# Reading the interface between a nanobody and FlbT

The starting design is a nanobody (VHH) of 119 residues, modelled with all three of its CDR loops against a largely helical face of its target, the probable flagellum biosynthesis repressor protein FlbT from Alphaproteobacteria.

Target sequence: MSKSMQLTLRPGERIFINGAVLRVDRKVTLELLNDATFLLEGHVMQVEDTTTPLRQLYFVLQAILIDPRNAEGARHLFHRQWAALSQSFKNAEILAGLDNIAQQVIAGRTFEALRTLRGLFPLEDSILNGNATKAA

Starting nanobody sequence: QVQLQESGGGLVQAGGSLRLSCAASGSTSGILHMGWYRQAPGKLRELVAAILFFEFENYADSVKGRFTISRDNAKNTVYLQMNSLKAEDTAVYYCNARLIESDRLVSYWGQGTQVTVSS

Computed backbone of the complex, before any changes:
Amino acid sequence: MSKSMQLTLRPGERIFINGAVLRVDRKVTLELLNDATFLLEGHVMQVEDTTTPLRQLYFVLQAILIDPRNAEGARHLFHRQWAALSQSFKNAEILAGLDNIAQQVIAGRTFEALRTLRGLFPLEDSILNGNATKAA
Amino acid sequence: QVQLQESGGGLVQAGGSLRLSCAASGSTSGILHMGWYRQAPGKLRELVAAILFFEFENYADSVKGRFTISRDNAKNTVYLQMNSLKAEDTAVYYCNARLIESDRLVSYWGQGTQVTVSS
């Protein structure tokens, strides 16, 4: 069955699609009828937010898609960082998520990879806060 | 290798305006992010404004509505238009660029330009 993807944009929100940046003046739901390179503004990670290992991976992953000039270098960096994180995390859910992200990237399903990675952030935060509590 | 050259700083009266420029030279094709940071004496360096992927602006709350970051794509140059300047804006302003270089995410900084706002 063909799968379409629905995107909801809030008033004033921007979206990057295949080199264009669009802004909407009201709540809009878009249906993507084929594969496209896109990222919602609310999911664009700014440099100042790259404060954790998984967020650093997210920053690189988004660069693969948004900046074609850097796509080859960003892909190599993504795989290097992914491998290092796969060796350093012990949590089974994070490791399963990382495996899923790699498969999604290989399949060209980058919106899903970014969504999967965002879903790991609360668990990453819990792990890092637990480590900080132990050090204190 | 990237070199960043800031210009446009100086002394200005409160309520006035300044325009900072930062020109990137060298191997600039990999730049993902350019931005302005500032540091006042005795304080930590803080974000002022940045452009990610040349489209997604980010501003510190303290400058929203007064400062505008923009980019000249042809020259690899970013500008910071600073309006309605206040004494609290006095600081050294640094340009930053982040890029992928040889499979690494690296950061380059300019030498800084002083902005002084007198009352």

Residues are numbered sequentially along each chain, not by an antibody scheme. Every structure and every change in binding described here is a computed prediction, with no measurement behind it.

In CDR1, the binder's L32 rests on target A63 and N70, and its H33 on V47. In CDR2, binder L52 touches target Q46 and F59, F53 lies on the helix carrying Q62, A63 and I66, F56 covers V21 and V44, and E57 forms a salt bridge with R14. From CDR3, binder R98, I100, D103 and L105 reach target V47, F59, G73, A74, L77 and R80. The framework also takes part, with binder Y37 and L47 meeting target E48.

Each design is made from the best one so far, called the parent sequence, and is compared with it. Substitutions are always in the binder, and they carry forward only when a design improves on its parent.

## I31M and F53L

Binder I31 in CDR1 only grazes target D67, R69 and N70, while F53 in CDR2 lies against Q62, A63 and I66. What happens with methionine at 31 and leucine at 53?

The design ranks worse. M31 has no lasting contact, and L53 keeps only target I66, although binder F56 and N58 gain hydrogen bonds to target Q46 and E48. Leucine probably covers less of the helix than a phenyl ring does, but the two substitutions cannot be judged separately.

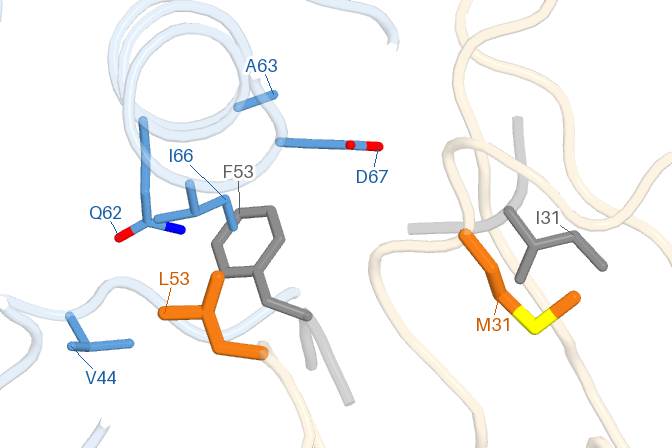
F53L and I31M near target Q62, A63, I66 and D67, with old side chains in gray, new ones in orange and target residues in blue. The close-ups each come from a single predicted structure, whose polar contacts are dashed; the discussion ignores those that don't recur across predictions.

## L32S and L105I

Binder L32 sits on target A63 and N70, and L105 in CDR3 sits on target F59. How does the design fare with a small polar serine at 32 and a β-branched isoleucine at 105?

It is predicted to weaken binding greatly, and the nanobody can no longer be placed on the target with confidence. Lost nonpolar surface at 32 or altered shape at 105 could be responsible, but there are no reliable contacts to decide between them.

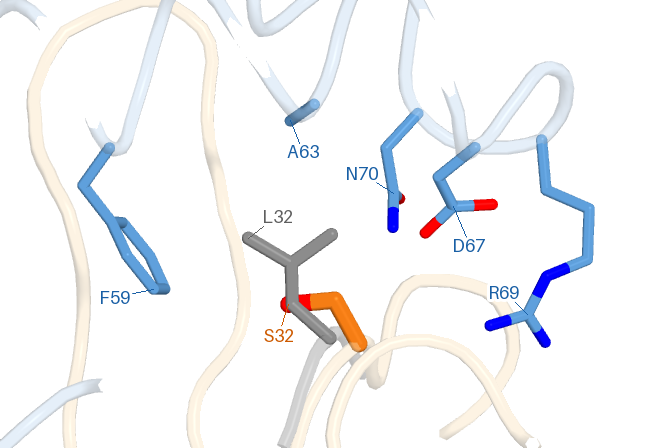
L32S with target F59, A63, D67, R69 and N70.

## I100A

Binder I100 in CDR3 lies along a target helix, touching G73, A74 and L77. What does shortening it to alanine do?

This design is inferior by the score. A100 reaches only L77, and the nanobody shifts. Binder L105 picks up target L77, but L52 loses Q46, and F53 loses Q62 and A63. Glycine and alanine leave a shallow spot on the helix, which isoleucine probably fills in a way that steadies the whole pose.

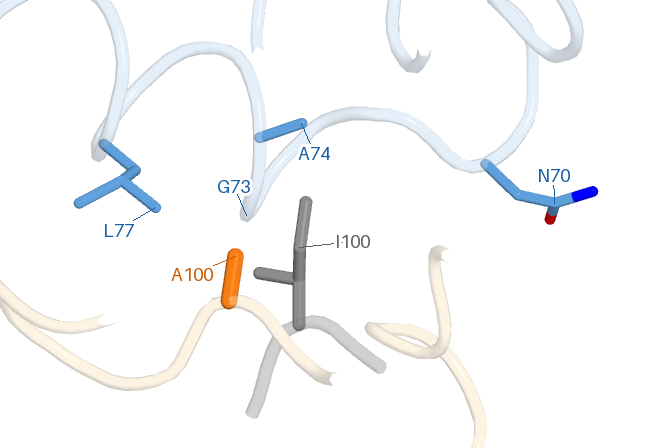
I100A with target N70, G73, A74 and L77.

## F53E and F56L

In CDR2, binder F53 covers target Q62, A63 and I66, and F56 covers V21 and V44. What follows from exchanging these rings for glutamate and leucine, respectively?

The design ranks far worse and has no dependable pose. Glutamate would bring a charge to a largely nonpolar patch close to the target's acidic D67, and leucine offers the two valines less surface. Either is a plausible cause.

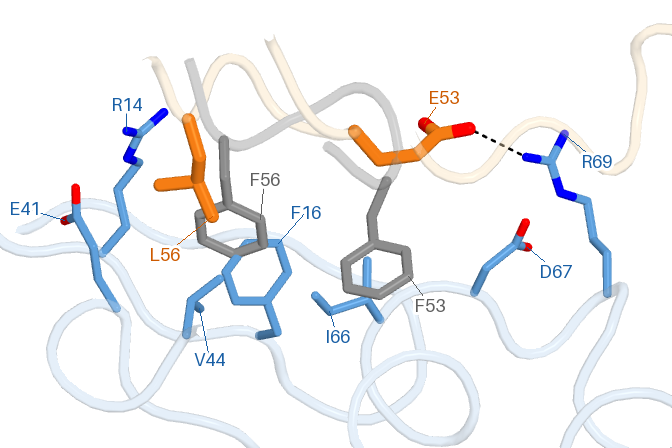
F56L and F53E among target R14, F16, E41, V44, I66, D67 and R69.

## I31E

Binder I31 makes only glancing contact with target D67, R69 and N70. What is the effect of a negative charge here?

The substitution is predicted to weaken binding sharply. E31 finds no stable partner and the pose moves, so that binder L47 leaves target E48, and E55 loses both V21 and its backbone hydrogen bond to R14. Isoleucine may help shape CDR1, or glutamate may be repelled by D67. A residue can evidently matter while hardly touching the target.

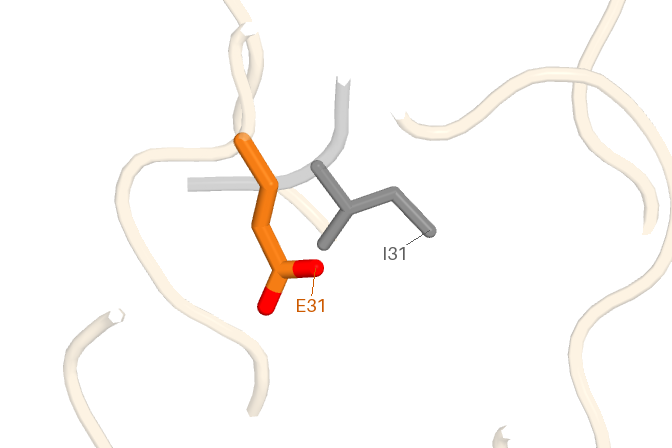
I31E, with the old binder laid onto the new pose and no target residue close enough to be drawn.

## F53Y and F56Y

Binder F53 rests on target Q62, A63 and I66, and F56 on V21 and V44. What if each ring gains a hydroxyl group?

The result is far inferior by the score, and the placement of the nanobody becomes uncertain. A hydroxyl needs extra room and is costly to bury, so at least one site may be unable to accommodate it. This pair does not show which.

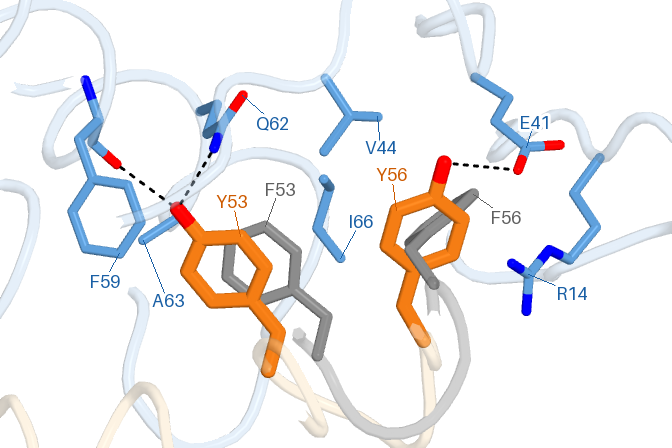
F56Y and F53Y among target R14, E41, V44, F59, Q62, A63 and I66.

## R98Y and V106I

In CDR3, binder R98 leans on target V47, while V106 has no consistent contact. How do tyrosine at 98 and isoleucine at 106 compare?

Together they are predicted to strengthen binding, and this design becomes the parent sequence. Y98 keeps target V47 and adds F59, while binder L105 gains L77. I106 still makes no lasting contact. An aromatic ring plausibly suits this nonpolar patch better than a charged arginine, though a contribution from I106 cannot be excluded.

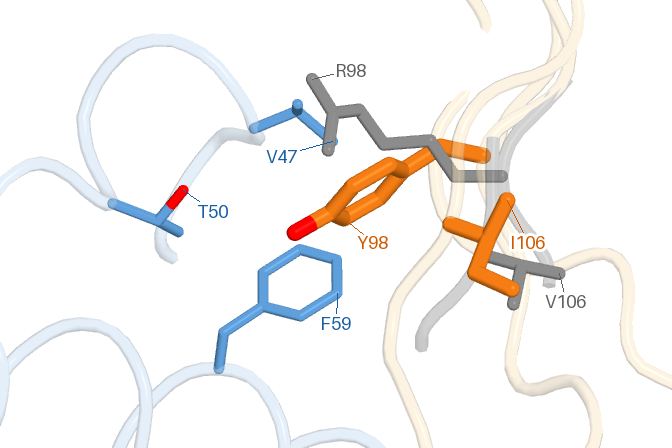
R98Y and V106I with target V47, T50 and F59.

## L52F and I100P

In the new parent sequence, binder L52 touches target Q46 and F59, and I100 touches G73 and A74. What comes of a larger phenylalanine at 52 and a rigid proline at 100?

The design ranks worse. F52 meets target V44, F59 and I66, and P100 meets G73 and L77. Other contacts appear, including a hydrogen bond from binder Y98 to target T50, but L32 loses N70, and F53 loses Q62 and A63. The new ring may crowd its neighbour, or proline may reshape CDR3.

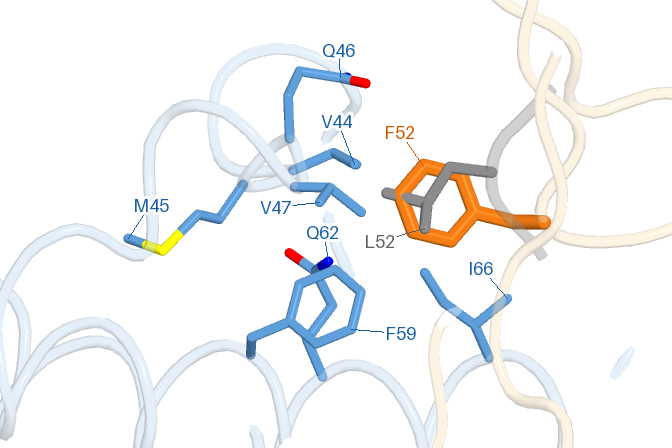
L52F with target V44, Q46, V47, F59, Q62 and I66.

## G30S

Binder G30 in CDR1 just brushes target N70. What difference does a serine make?

The design ranks about the same, so the parent sequence stays. S30 brushes N70 as glycine does, suggesting that a small side chain fits at this edge but adds little.

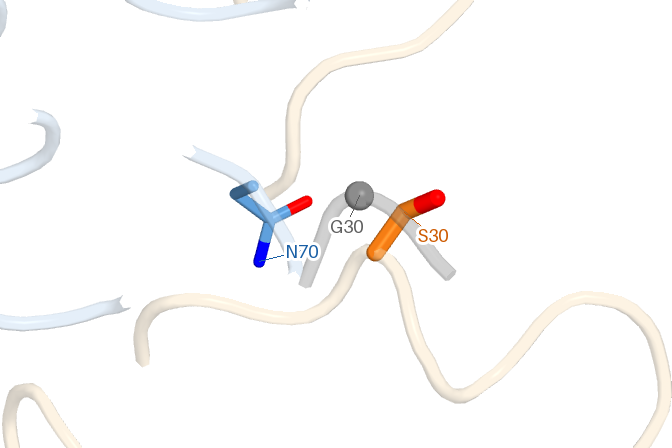
G30S beside target N70.

## L32N

Binder L32 now lies against target F59, A63 and N70. How does asparagine, similar in size but polar, perform?

It is predicted to weaken binding. N32 only skims F59 and A63, and binder D103 loses its salt bridge with target R80. An amide is probably a poor match for these nonpolar side chains, a reading that also fits the earlier design containing L32S.

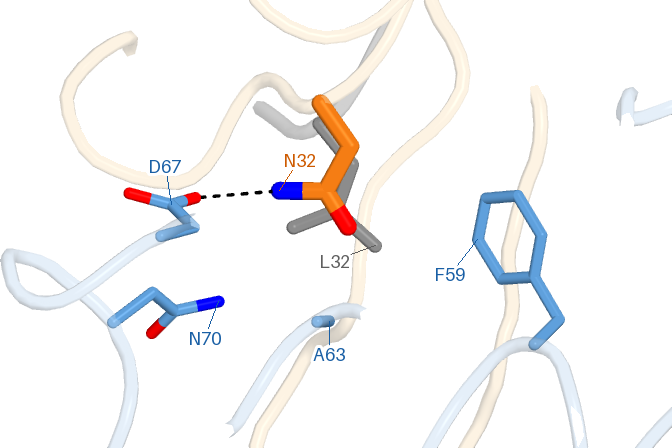
L32N with target F59, A63, D67 and N70.

## G30M and D103E

Binder G30 lies at the fringe of target N70, and D103 in CDR3 forms a salt bridge with target R80. What happens when both positions get longer side chains, methionine and glutamate?

The design is inferior by the score. Yet M30 now rests on N70, and E103 keeps the salt bridge while also lying against R80. The contacts do not explain the outcome, and neither substitution can be singled out.

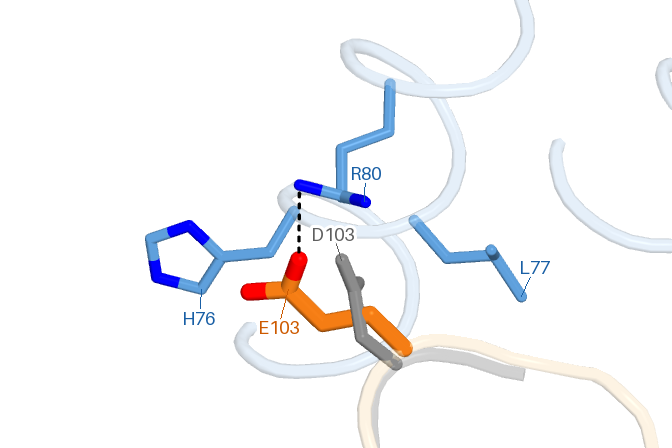
D103E with target H76, L77 and R80.

## N58Y

Binder N58 in CDR2 rests against Q46 in a target loop. How does a tyrosine do in its place?

It ranks much worse, even though Y58 keeps that contact and adds a hydrogen bond to Q46. The ring may be too bulky for this polar corner, but the contacts themselves reveal no cause.

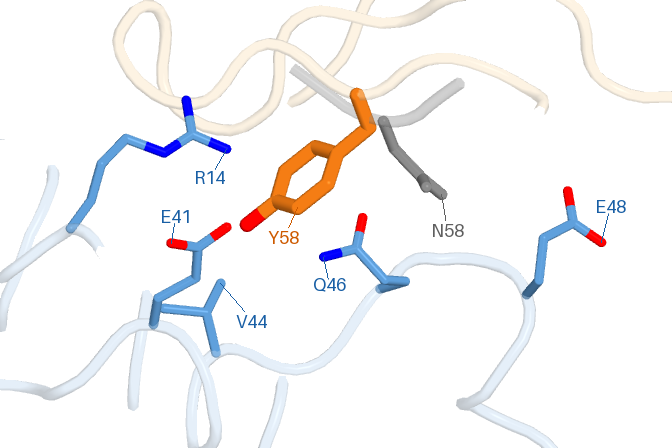
N58Y with target R14, E41, V44, Q46 and E48.

## Y98N and L105F

Binder Y98 covers target V47 and F59, and L105 covers F59 and L77. What results from asparagine at 98 and phenylalanine at 105?

The pair is predicted to weaken binding greatly. N98 holds only V47, while F105 touches V47 and F59 but not L77. Binder L32 trades target F59 and N70 for D67, F53 loses Q62, and binder R104 comes near the similarly charged target R80. The ring at 105 may be moving into space vacated at 98, disturbing the fit around F59.

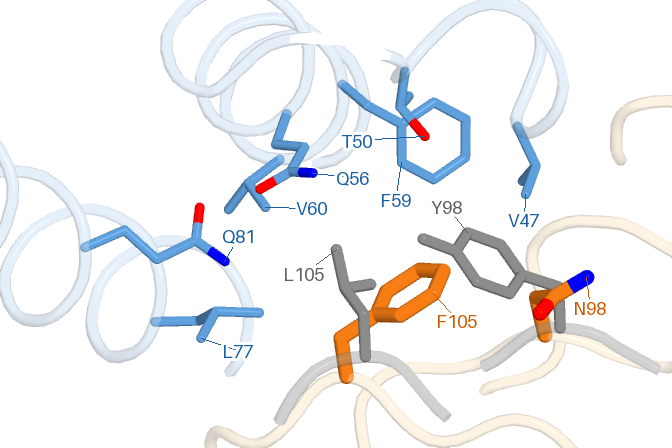
L105F and Y98N with target V47, T50, F59, V60 and L77.

## S29N

Binder S29 in CDR1 lightly touches target R69 and N70. What does a somewhat larger polar residue, asparagine, change?

Predicted binding is essentially unchanged, and the substitution is not kept. N29 grazes only N70, consistent with an exposed position where either side chain will do.

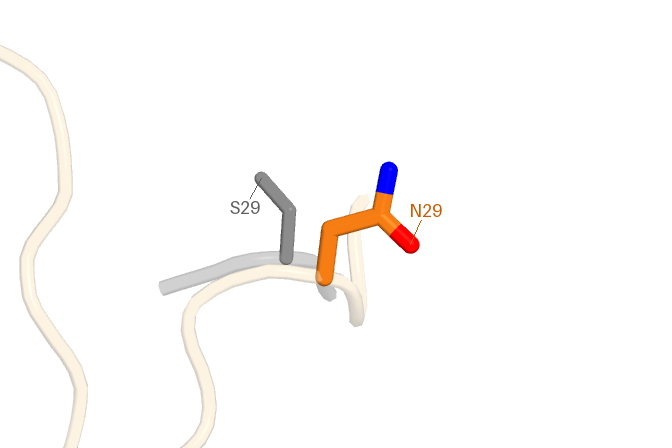
S29N, with no target residue close enough to be drawn.

## F54G

Binder F54 in CDR2 makes only slight contact with target R69 in the parent sequence. What is the effect of removing its side chain?

The design is superior by the score and becomes the parent sequence. G54 has no persistent target contact, so the benefit is probably indirect. Glycine may let the loop turn more easily and seat the neighbouring F53 and F56, while removing a ring that has little to lie against.

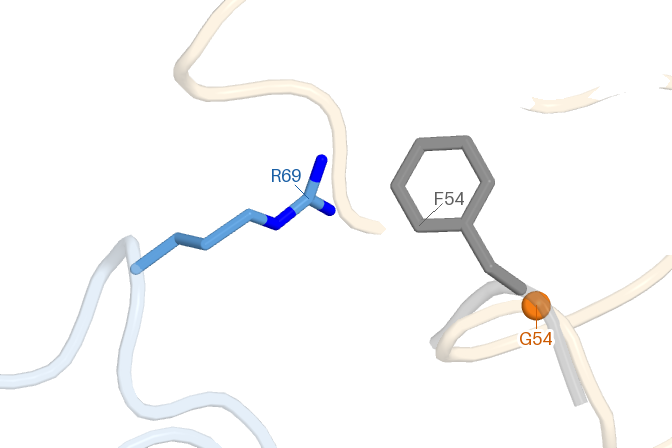
F54G beside target R69.

## F56Y

Binder F56 now nestles among target R14, V21, E41 and V44, with a backbone hydrogen bond to Q46. How does tyrosine fare as the only substitution?

It ranks far worse. Y56 forms hydrogen bonds to R14 and E41 and reaches F16, but gives up V21 and the bond to Q46. Despite some gains elsewhere, binder L52 loses target Q46, and S29 and E55 lose backbone hydrogen bonds to N70 and R14. The hydroxyl seems to draw the ring out of its seat, which could also have contributed to the result for F53Y with F56Y.

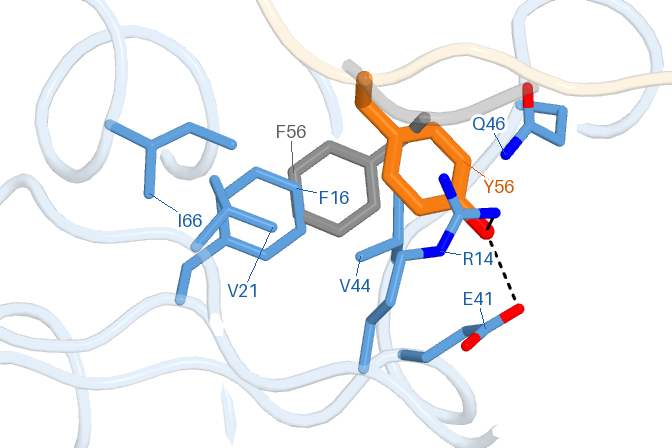
F56Y among target R14, F16, V21, E41, V44, Q46 and I66.

## The resulting design

The best design overall carries F54G, R98Y and V106I. It ranks far better than the starting design, and its interface is predicted with confidence.

Final nanobody sequence: QVQLQESGGGLVQAGGSLRLSCAASGSTSGILHMGWYRQAPGKLRELVAAILFGEFENYADSVKGRFTISRDNAKNTVYLQMNSLKAEDTAVYYCNAYLIESDRLISYWGQGTQVTVSS

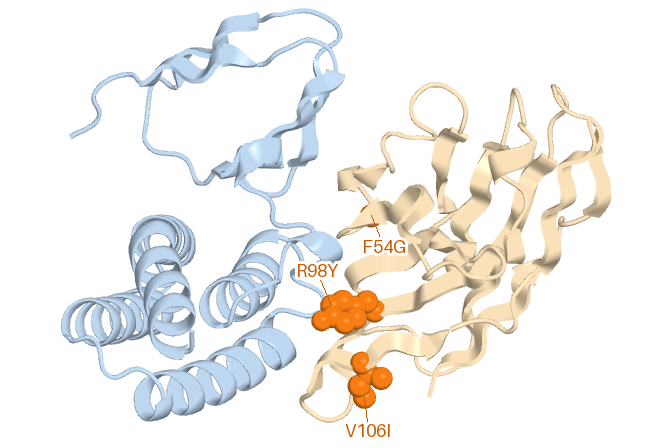
The whole final complex, with the target in pale blue, the binder in pale orange and side chains that differ from the start as orange spheres.

## What FlbT wants from a binder

The predictions favor nonpolar coverage of target V47, F59, A63, I66, A74 and L77. The preferred binder has leucine at 32, phenylalanine at 53, tyrosine at 98, isoleucine at 100 and leucines at 52 and 105, although the evidence for 52, 53, 98 and 105 comes only from paired substitutions. Beside target V21 and V44, position 56 does better with phenylalanine than with tyrosine.

Polar contacts surround this core in the model. Binder E57 and D103 pair with target R14 and R80, and Y37 and N58 hydrogen-bond to E48, though only N58 is tested alone. Glycine is favored over phenylalanine at 54, while N29 and S30 are tolerated without benefit.

The predictions argue against glutamate at 31, polar residues at 32, alanine at 100 and tyrosine at 56 or 58. They also caution against valuing a new hydrogen bond for its own sake, since designs that gain one can still rank far worse.